The binder covers a patch of a DUF600 family protein from Kribbella where the edge of a strand runs beside a helix bearing both charged and hydrophobic side chains. The binder is a nanobody (VHH), numbered sequentially along its chain, and the target sequence may be one domain of a larger protein. All structures, and every gain or loss in binding, come from computation and have not been checked by experiment.

Target sequence: MLEQSSEQLTEIGAAMLRAAPPGWRLLRLSATGAAGMIGTDLEIDMGDGSTDVSNTIERAGRIACDLLRAEMYQPGKGTWYNASFIVDPDSRIEAEFDYDRRPFGEQATDDLLREDQEVYPRDNELLPDWHPTKALD

Starting nanobody: QVQLQESGGGLVQSGGSLRLSCAASRNDVKFDVMGWYRQAPGNQRELVASITSGGSTDYVDSVKGRFTISRDIAENTVYLQMNSLNPEDTAVYYCKGERDRGRITLIYWGKGTQVTVSS

A model of the two together, with the target as the first chain:
């Protein structure tokens, strides 16, 4: 059974299922966030072997991703920048979290990242080397 | 930059009423959704009420019939009228604004205002 801290994961999976067209075989959601900015892309493997990228999840699913970022915050350790969620036909959801790659496909601005560090602080040694607030040396 | 500022919190006796206000620092920044969340000590932040730019509202079951969300578009302000308060309503109340830009949502939080309901 799902733990109470996974209410947001349940909503993310539900939003992915609601976006799925008939004939889907695998749902893959990429989420990316910093501060109060959250973005998602949905990729759908179809039964005919094609990949559908024309659908997106509803706003409610993006909100659940943002709330999950907040829930996973640990003082000094921050929260994730990127996540991957996979839903199969048995409605099982798997999640993977990335703390190290610059969010928004490497396009996050330095100002957004500074704001994220204010909201979800990481200790300096846990910041990626590319981070604008990283103190080198 | 737009900031959200809550006001109207305080101490009130059970059965009493409070009206919360949340004003945006700029009138030219439009929100697709505004809402109120609350957080009691040791708990996660939970939705209380939300209102869309078109006026559609949503409420958590525990406040239906007691709380009313409204907004003043000209002043870029959202309100929460809280009636028939009970001690279970004690929490920090946070204002939230959302701007939806397709595959990206921009989310703004206020700093919170304390509501304490005494028995």
């Amino acid at each position: 059974m799902l733990e109470q801290s996974s209410e947001q994961l349940t909503e993310i999976g539900a939003a992915m299922l609601r976006a799925a067209p008939p004939g889907w075989r695998l749902l893959r959601l990429s989420a990316t966030g910093a501060a109060g900015m959250i973005g998602t892309d949905l990729e759908i493997d179809m039964g005919d072997g094609s990949t559908d990228v024309s659908n997106t999840i509803e706003r409610a699913g993006r909100i659940a991703c943002d709330l999950l970022r907040a829930e996973m915050y640990q003082p000094g350790k921050g929260t994730w920048y990127n996540a991957s969620f996979i839903v199969d036909p048995d409605s099982r959801i798997e999640a993977e979290f990335d703390y190290d790659r610059r969010p928004f496909g490497e396009q996050a601005t330095d100002d957004l990242l500074r704001e994220d560090q204010e909201v979800y602080p990481r200790d300096n040694e846990l910041l990626p080397d590319w981070h604008p607030t990283k103190a080198l040396d | 930059q737009v900031q959200l500022q809550e006001s109207g919190g305080g101490l009130v006796q059970s059965g009493g009423s409070l009206r919360l206000s949340c004003a945006a620092s700029r009138n030219d920044v439009k929100f697709d959704v505004m809402g109120w969340y609350r957080q009691a000590p040791g708990n996660q932040r939970e939705l209380v009420a939300s209102i869309t730019s078109g006026g559609s509202t949503d409420y958590v079951d525990s406040v239906k019939g007691r709380f009313t969300i409204s907004r003043d578009i000209a002043e870029n302000t959202v309100y929460l009228q809280m009636n028939s308060l009970n001690p279970e309503d004690t929490a920090v109340y946070y204002c939230k604004g959302e701007r939806d830009r397709g595959r990206i949502t921009l989310i703004y939080w206020g700093k919170g205002t304390q509501v304490t309901v005494s028995s």

In the starting model, the binder's CDR3 lies along the target strand, with the backbones of Arg103, Thr105 and Ile107 hydrogen-bonded to those of target Thr40, Ile38 and Gly36, respectively. Binder Glu98 and Asp100 form salt bridges with Arg59 and Arg62 on the target helix. Each variant is made from, and compared with, the best design so far, called the baseline.

Variant 1 changes isoleucine 104 to phenylalanine and isoleucine 107 to tyrosine, and is predicted to bind worse. In the baseline, binder Ile104 rests on target Met37, and Ile107 on target Gly36, Ile63 and Asp66. The variant cannot be placed reliably on the target, so its contacts are unknown, and neither ring can be blamed individually.

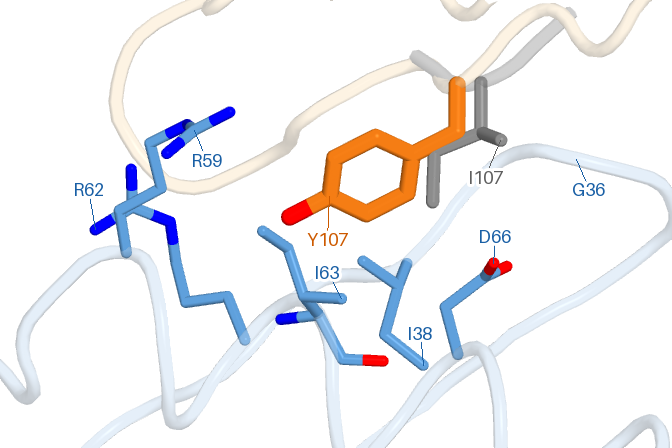
Isoleucine 107 to tyrosine near target Gly36, Ile63 and Asp66, with the old side chain in gray, the new one in orange and target residues in blue. Throughout, dashed lines are the polar contacts of just the one model drawn; only those that persist from model to model count as bonds in the text.

Variant 2, aspartate 100 to glutamate, is also predicted to bind worse. Binder Asp100 lies against target Arg59 and pairs with Arg62, whereas the glutamate variant has no dependable bound model. Since the charge is unchanged, the extra methylene may put the carboxylate in a less useful place.

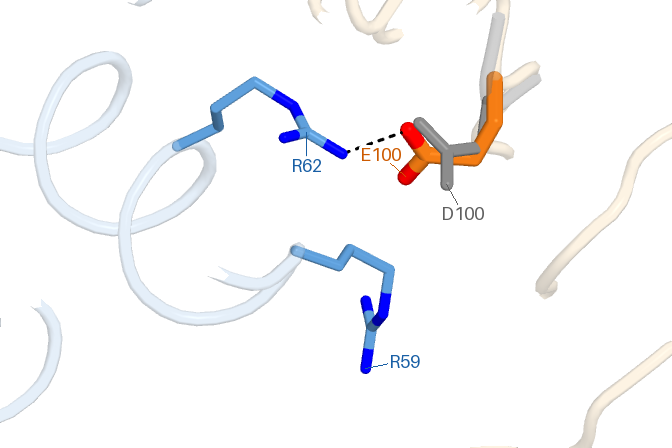
Aspartate 100 to glutamate, with target Arg59 and Arg62.

Variant 3 changes isoleucine 107 to phenylalanine, and the prediction is better binding. The ring keeps the backbone hydrogen bond to target Gly36 and the packing on Gly36, Ile63 and Asp66, while also reaching Ile38 and Arg62. It probably fills the space between strand and helix more completely. Binder Trp109 also gains a hydrogen bond to target Asp66. This variant becomes the baseline.

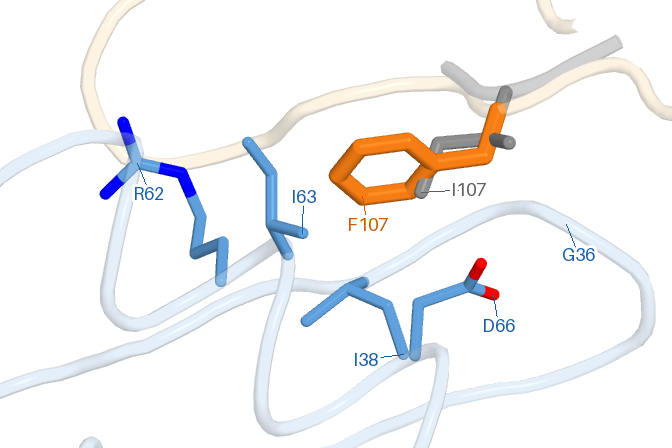
Isoleucine 107 to phenylalanine among target Gly36, Ile38, Arg62, Ile63 and Asp66.

Variant 4 combines arginine 103 to proline with isoleucine 104 to leucine and is predicted to bind far worse. Binder Arg103 forms a salt bridge with target Asp41, hydrogen-bonds to the backbones of Thr40 and Val53, and lies on Thr56. Proline has neither the charge nor a backbone NH, so it plausibly disrupts this anchor. No convincing complex emerges, however, and the leucine beside target Met37 may contribute.

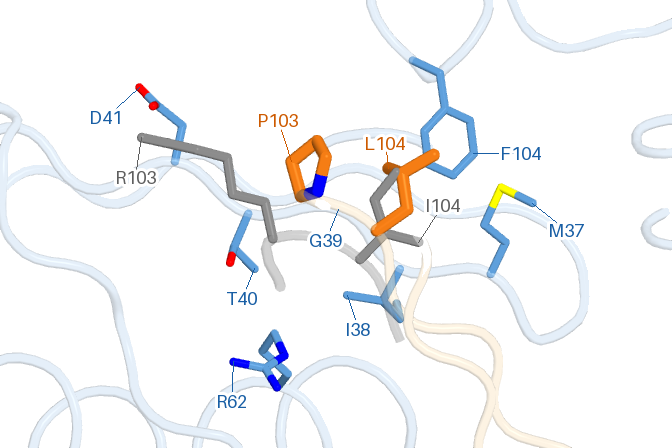
Arginine 103 to proline and isoleucine 104 to leucine, beside target Met37, Thr40 and Asp41.

In variant 5, aspartate 100 to lysine and phenylalanine 107 to glycine together give far worse predicted binding. Lysine puts a positive charge where the aspartate pairs with target Arg62, and glycine removes the ring between strand and helix. Either could be damaging, and with the binding mode uncertain their effects cannot be separated.

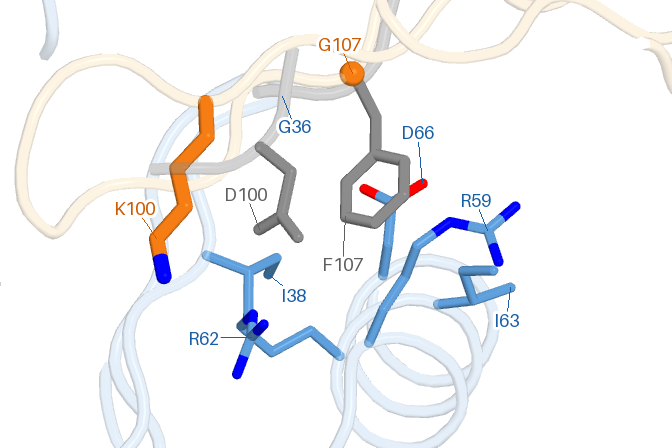
Phenylalanine 107 to glycine and aspartate 100 to lysine, laid onto the baseline pose, with target Ile38, Arg59, Arg62, Ile63 and Asp66.

Variant 6, isoleucine 104 to valine, is predicted to bind about as well as the baseline. Valine still packs against target Met37 and also touches Gly39, while binder Glu98 settles against target Arg59. The additional carbon of isoleucine appears dispensable. The baseline stays as it is.

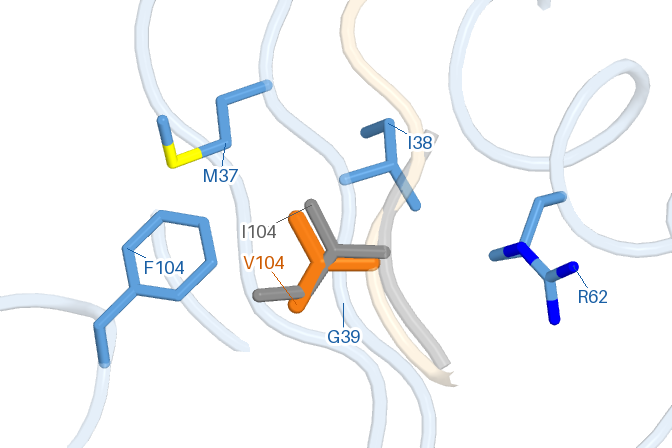
Isoleucine 104 to valine, with target Met37, Ile38 and Gly39.

Changing phenylalanine 107 to threonine, in variant 7, makes predicted binding far worse. The ring's contacts with target Gly36, Ile38, Arg62, Ile63 and Asp66 give way to an unresolved interface. A short, partly polar side chain is probably unable to span the hydrophobic surface between the target's two isoleucines.

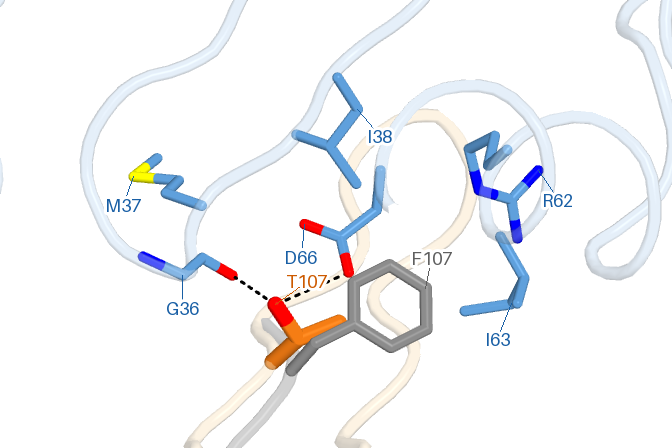
Phenylalanine 107 to threonine among target Gly36, Ile38, Arg62, Ile63 and Asp66.

Variant 8, leucine 106 to glycine, is predicted to bind worse. Leucine covers target Met37, whereas glycine only grazes it and Gly36. Binder Ile104 shifts from Met37 to the target's own Phe104, binder Gly102 loses its backbone hydrogen bond to target Arg62, and binder Lys96 approaches the similarly charged target Arg59. Lost packing and a more flexible backbone may together unsettle the loop.

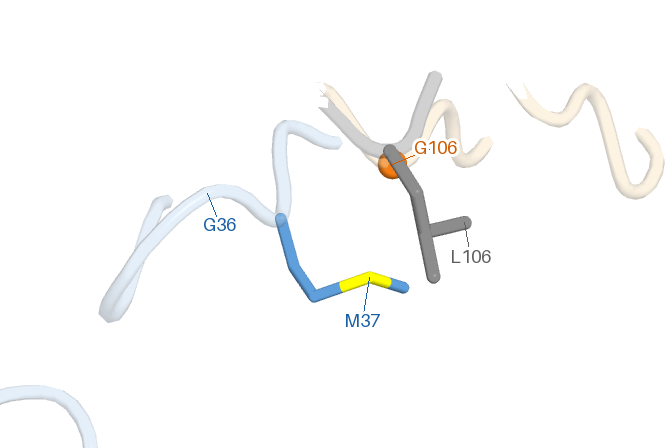
Leucine 106 to glycine, beside target Gly36 and Met37.

Variant 9 pairs arginine 103 to tyrosine with leucine 106 to glutamine, and binding is predicted to be far worse. Tyrosine retains the backbone bond to target Thr40 and the packing on Thr56, but gives up the Asp41 salt bridge and the Val53 hydrogen bond. Glutamine still lies on target Met37. As in variant 8, binder Gly102 releases target Arg62 and binder Lys96 nears target Arg59. The missing salt bridge is a likely cause, although the edits are not separated.

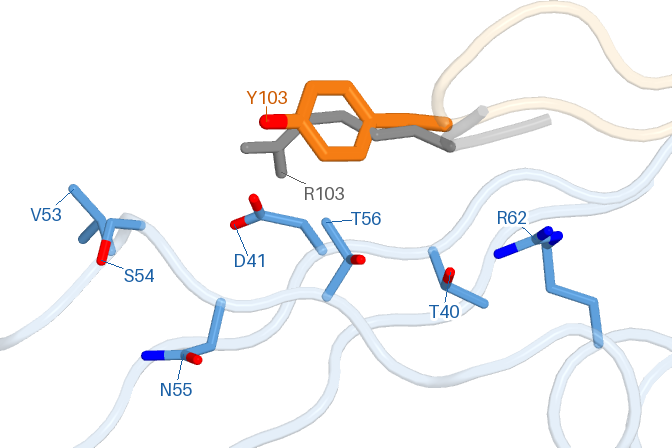
Arginine 103 to tyrosine, with target Thr40, Asp41, Val53 and Thr56.

Variant 10 changes only arginine 103 to leucine and is predicted to bind far worse, with no trustworthy bound arrangement. Leucine can make ordinary backbone hydrogen bonds, but its side chain offers nothing to target Asp41 or the Val53 backbone. Together with the proline and tyrosine variants, this suggests that the site depends on arginine's long, charged, hydrogen-bonding side chain.

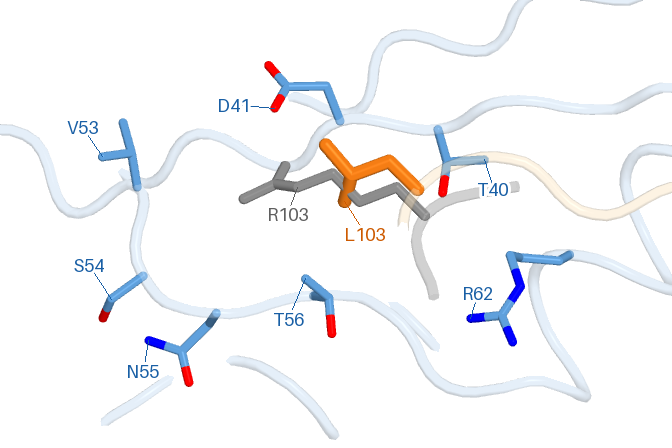
Arginine 103 to leucine, with target Thr40, Asp41, Val53 and Thr56.

Variant 11, isoleucine 104 to valine with threonine 105 to serine, is predicted to bind better. Valine stays on target Met37. Serine, like threonine, bonds to target Ile38 through its backbone and both hydrogen-bonds to and packs against Arg62. Binder Asp100 now pairs with target Arg59 instead of Arg62, and binder Lys96 sits near Arg59. These contacts do not readily explain the gain. Valine alone is neutral in variant 6, which points to the serine or to the combination. Both edits enter the baseline.

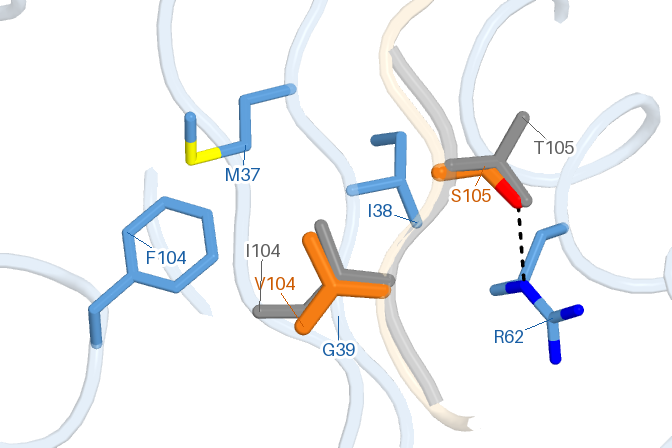
Threonine 105 to serine and isoleucine 104 to valine, with target Met37, Ile38 and Arg62.

Variant 12, glycine 102 to phenylalanine, leaves predicted binding essentially unchanged. The backbone hydrogen bond to target Arg62 persists, the ring lies on target Asn55 and Thr56, and the backbone of binder Arg101 also bonds to Arg62. There is room for a ring, but covering these polar residues seems to bring little benefit, and the edit is not kept.

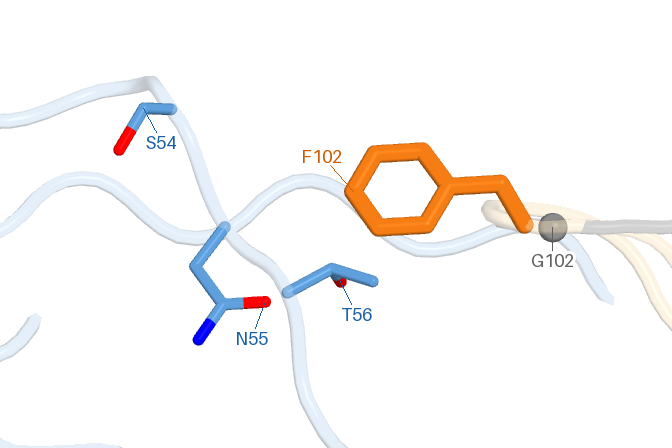
Glycine 102 to phenylalanine, beside target Ser54, Asn55 and Thr56.

For variant 13, aspartate 100 to arginine, the prediction is far worse binding. The salt bridge with target Arg59 is replaced by a positive side chain pressed against target Arg62. Binder Gly102 loses its bond to Arg62, and binder Arg103 leaves target Thr56. Charge repulsion is the likely cause, consistent with the lysine in variant 5, though the glutamate in variant 2 suggests that length matters too.

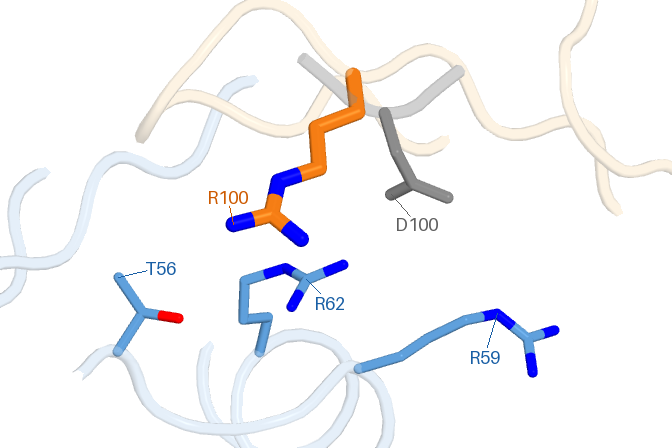
Aspartate 100 to arginine, with target Thr56, Arg59 and Arg62.

Variant 14 reverts phenylalanine 107 to isoleucine and is predicted to bind far worse. Isoleucine keeps the backbone bond to target Gly36 and the packing on Ile63 and Asp66, but no longer reaches Ile38 or Arg62. This mirrors variant 3 and supports the inference that the ring helps by bridging strand and helix.

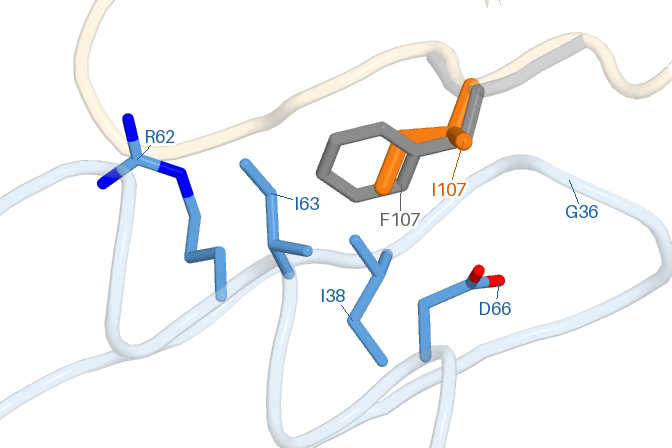
Phenylalanine 107 to isoleucine among target Gly36, Ile38, Arg62, Ile63 and Asp66.

Variant 15 changes valine 33 to alanine and leucine 106 to phenylalanine, with little effect on predicted binding. Binder residue 33, in CDR1, is only marginally in contact with target Arg59 in either form, and phenylalanine takes over the packing on target Met37. Binder Lys96 moves away from Arg59, without evident benefit. Neither edit is retained.

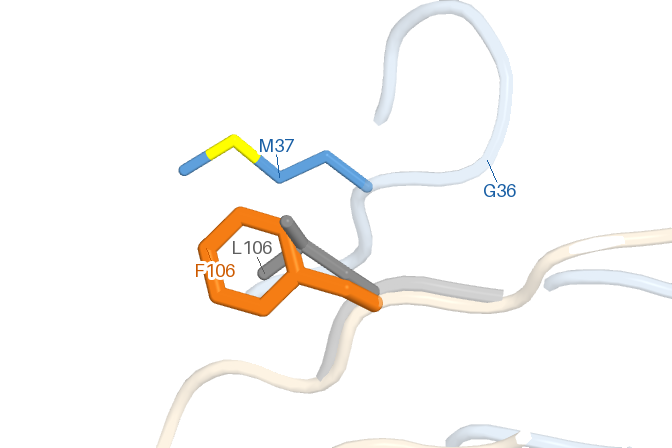
Leucine 106 to phenylalanine, beside target Gly36 and Met37.

Variant 16 makes the edit of leucine 106 to phenylalanine alone and is predicted to bind much like the baseline. Both side chains rest on target Met37, and no other contact changes. Leucine apparently provides enough cover already, and it remains in place.

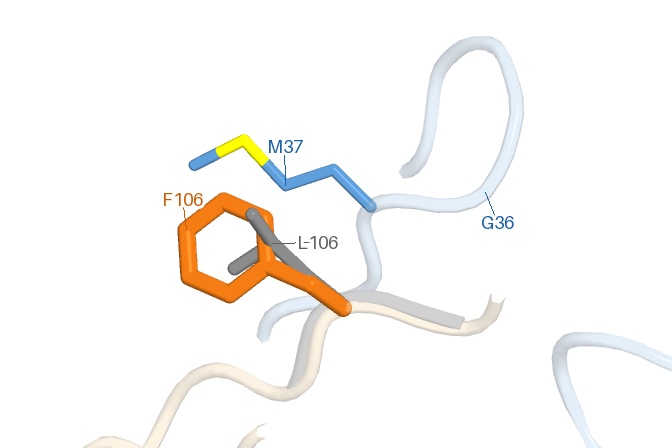
Leucine 106 to phenylalanine as a single edit, with target Gly36 and Met37.

Variant 17 joins glycine 102 to phenylalanine with leucine 106 to phenylalanine, and predicted binding is about the same. The ring at 102 again lies on target Asn55 and Thr56 with the backbone bond to Arg62 intact, and the ring at 106 lies on target Met37. Edits that are neutral separately remain so together, and the baseline is unchanged.

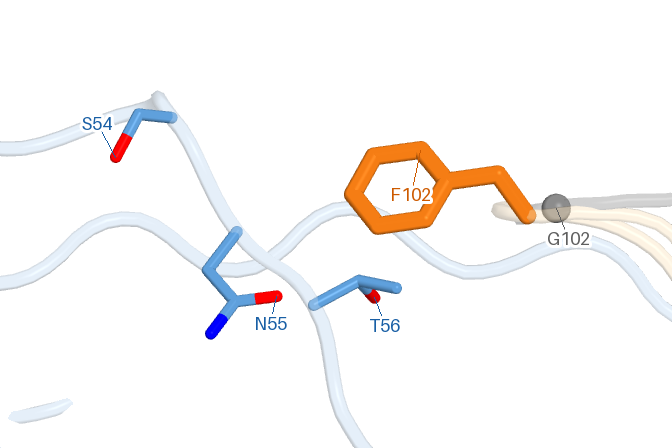
Glycine 102 to phenylalanine, with target Ser54, Asn55 and Thr56.

The best design overall is variant 11, which carries isoleucine 104 to valine, threonine 105 to serine and isoleucine 107 to phenylalanine. It is predicted to bind far better than the starting nanobody, and its interface is modelled with confidence. Beyond CDR3, binder framework residue Gln44 contacts target Glu7, and binder Trp109 contacts target Asp66 and Leu67.

Final nanobody: QVQLQESGGGLVQSGGSLRLSCAASRNDVKFDVMGWYRQAPGNQRELVASITSGGSTDYVDSVKGRFTISRDIAENTVYLQMNSLNPEDTAVYYCKGERDRGRVSLFYWGKGTQVTVSS

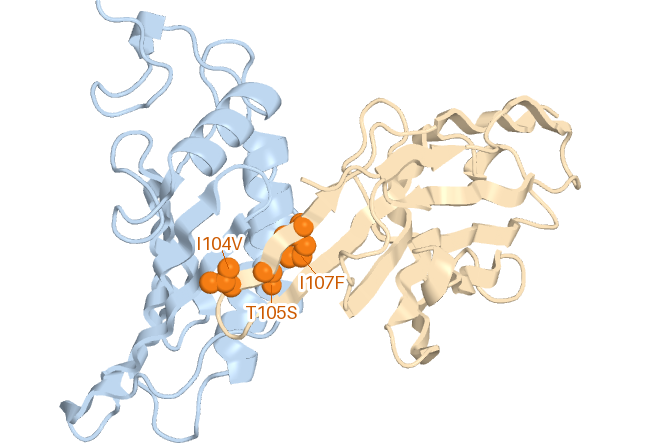
The final complex, with the target in pale blue, the binder in pale orange and the side chains that differ from the start as orange spheres.

For this target, the predictions favor a CDR3 that pairs its backbone with the strand at Gly36, Ile38 and Thr40 and is anchored at both ends. Binder position 103 calls for arginine, which reaches target Asp41, and position 107 for phenylalanine, which spans target Ile38 and the helix around Ile63. Facing target Arg59 and Arg62, the predictions favor aspartate at 100, accompanied by Glu98, which is never varied. A small hydroxyl-bearing residue suits 105, with serine preferred when 104 is valine. Around target Met37, moderate hydrophobic cover suffices: valine or isoleucine at 104, and leucine or phenylalanine at 106. The changes to avoid are a positive or longer side chain at 100, loss of the arginine at 103, glycine at 106 and a smaller residue at 107, while added bulk at 102 or 106 brings no predicted gain.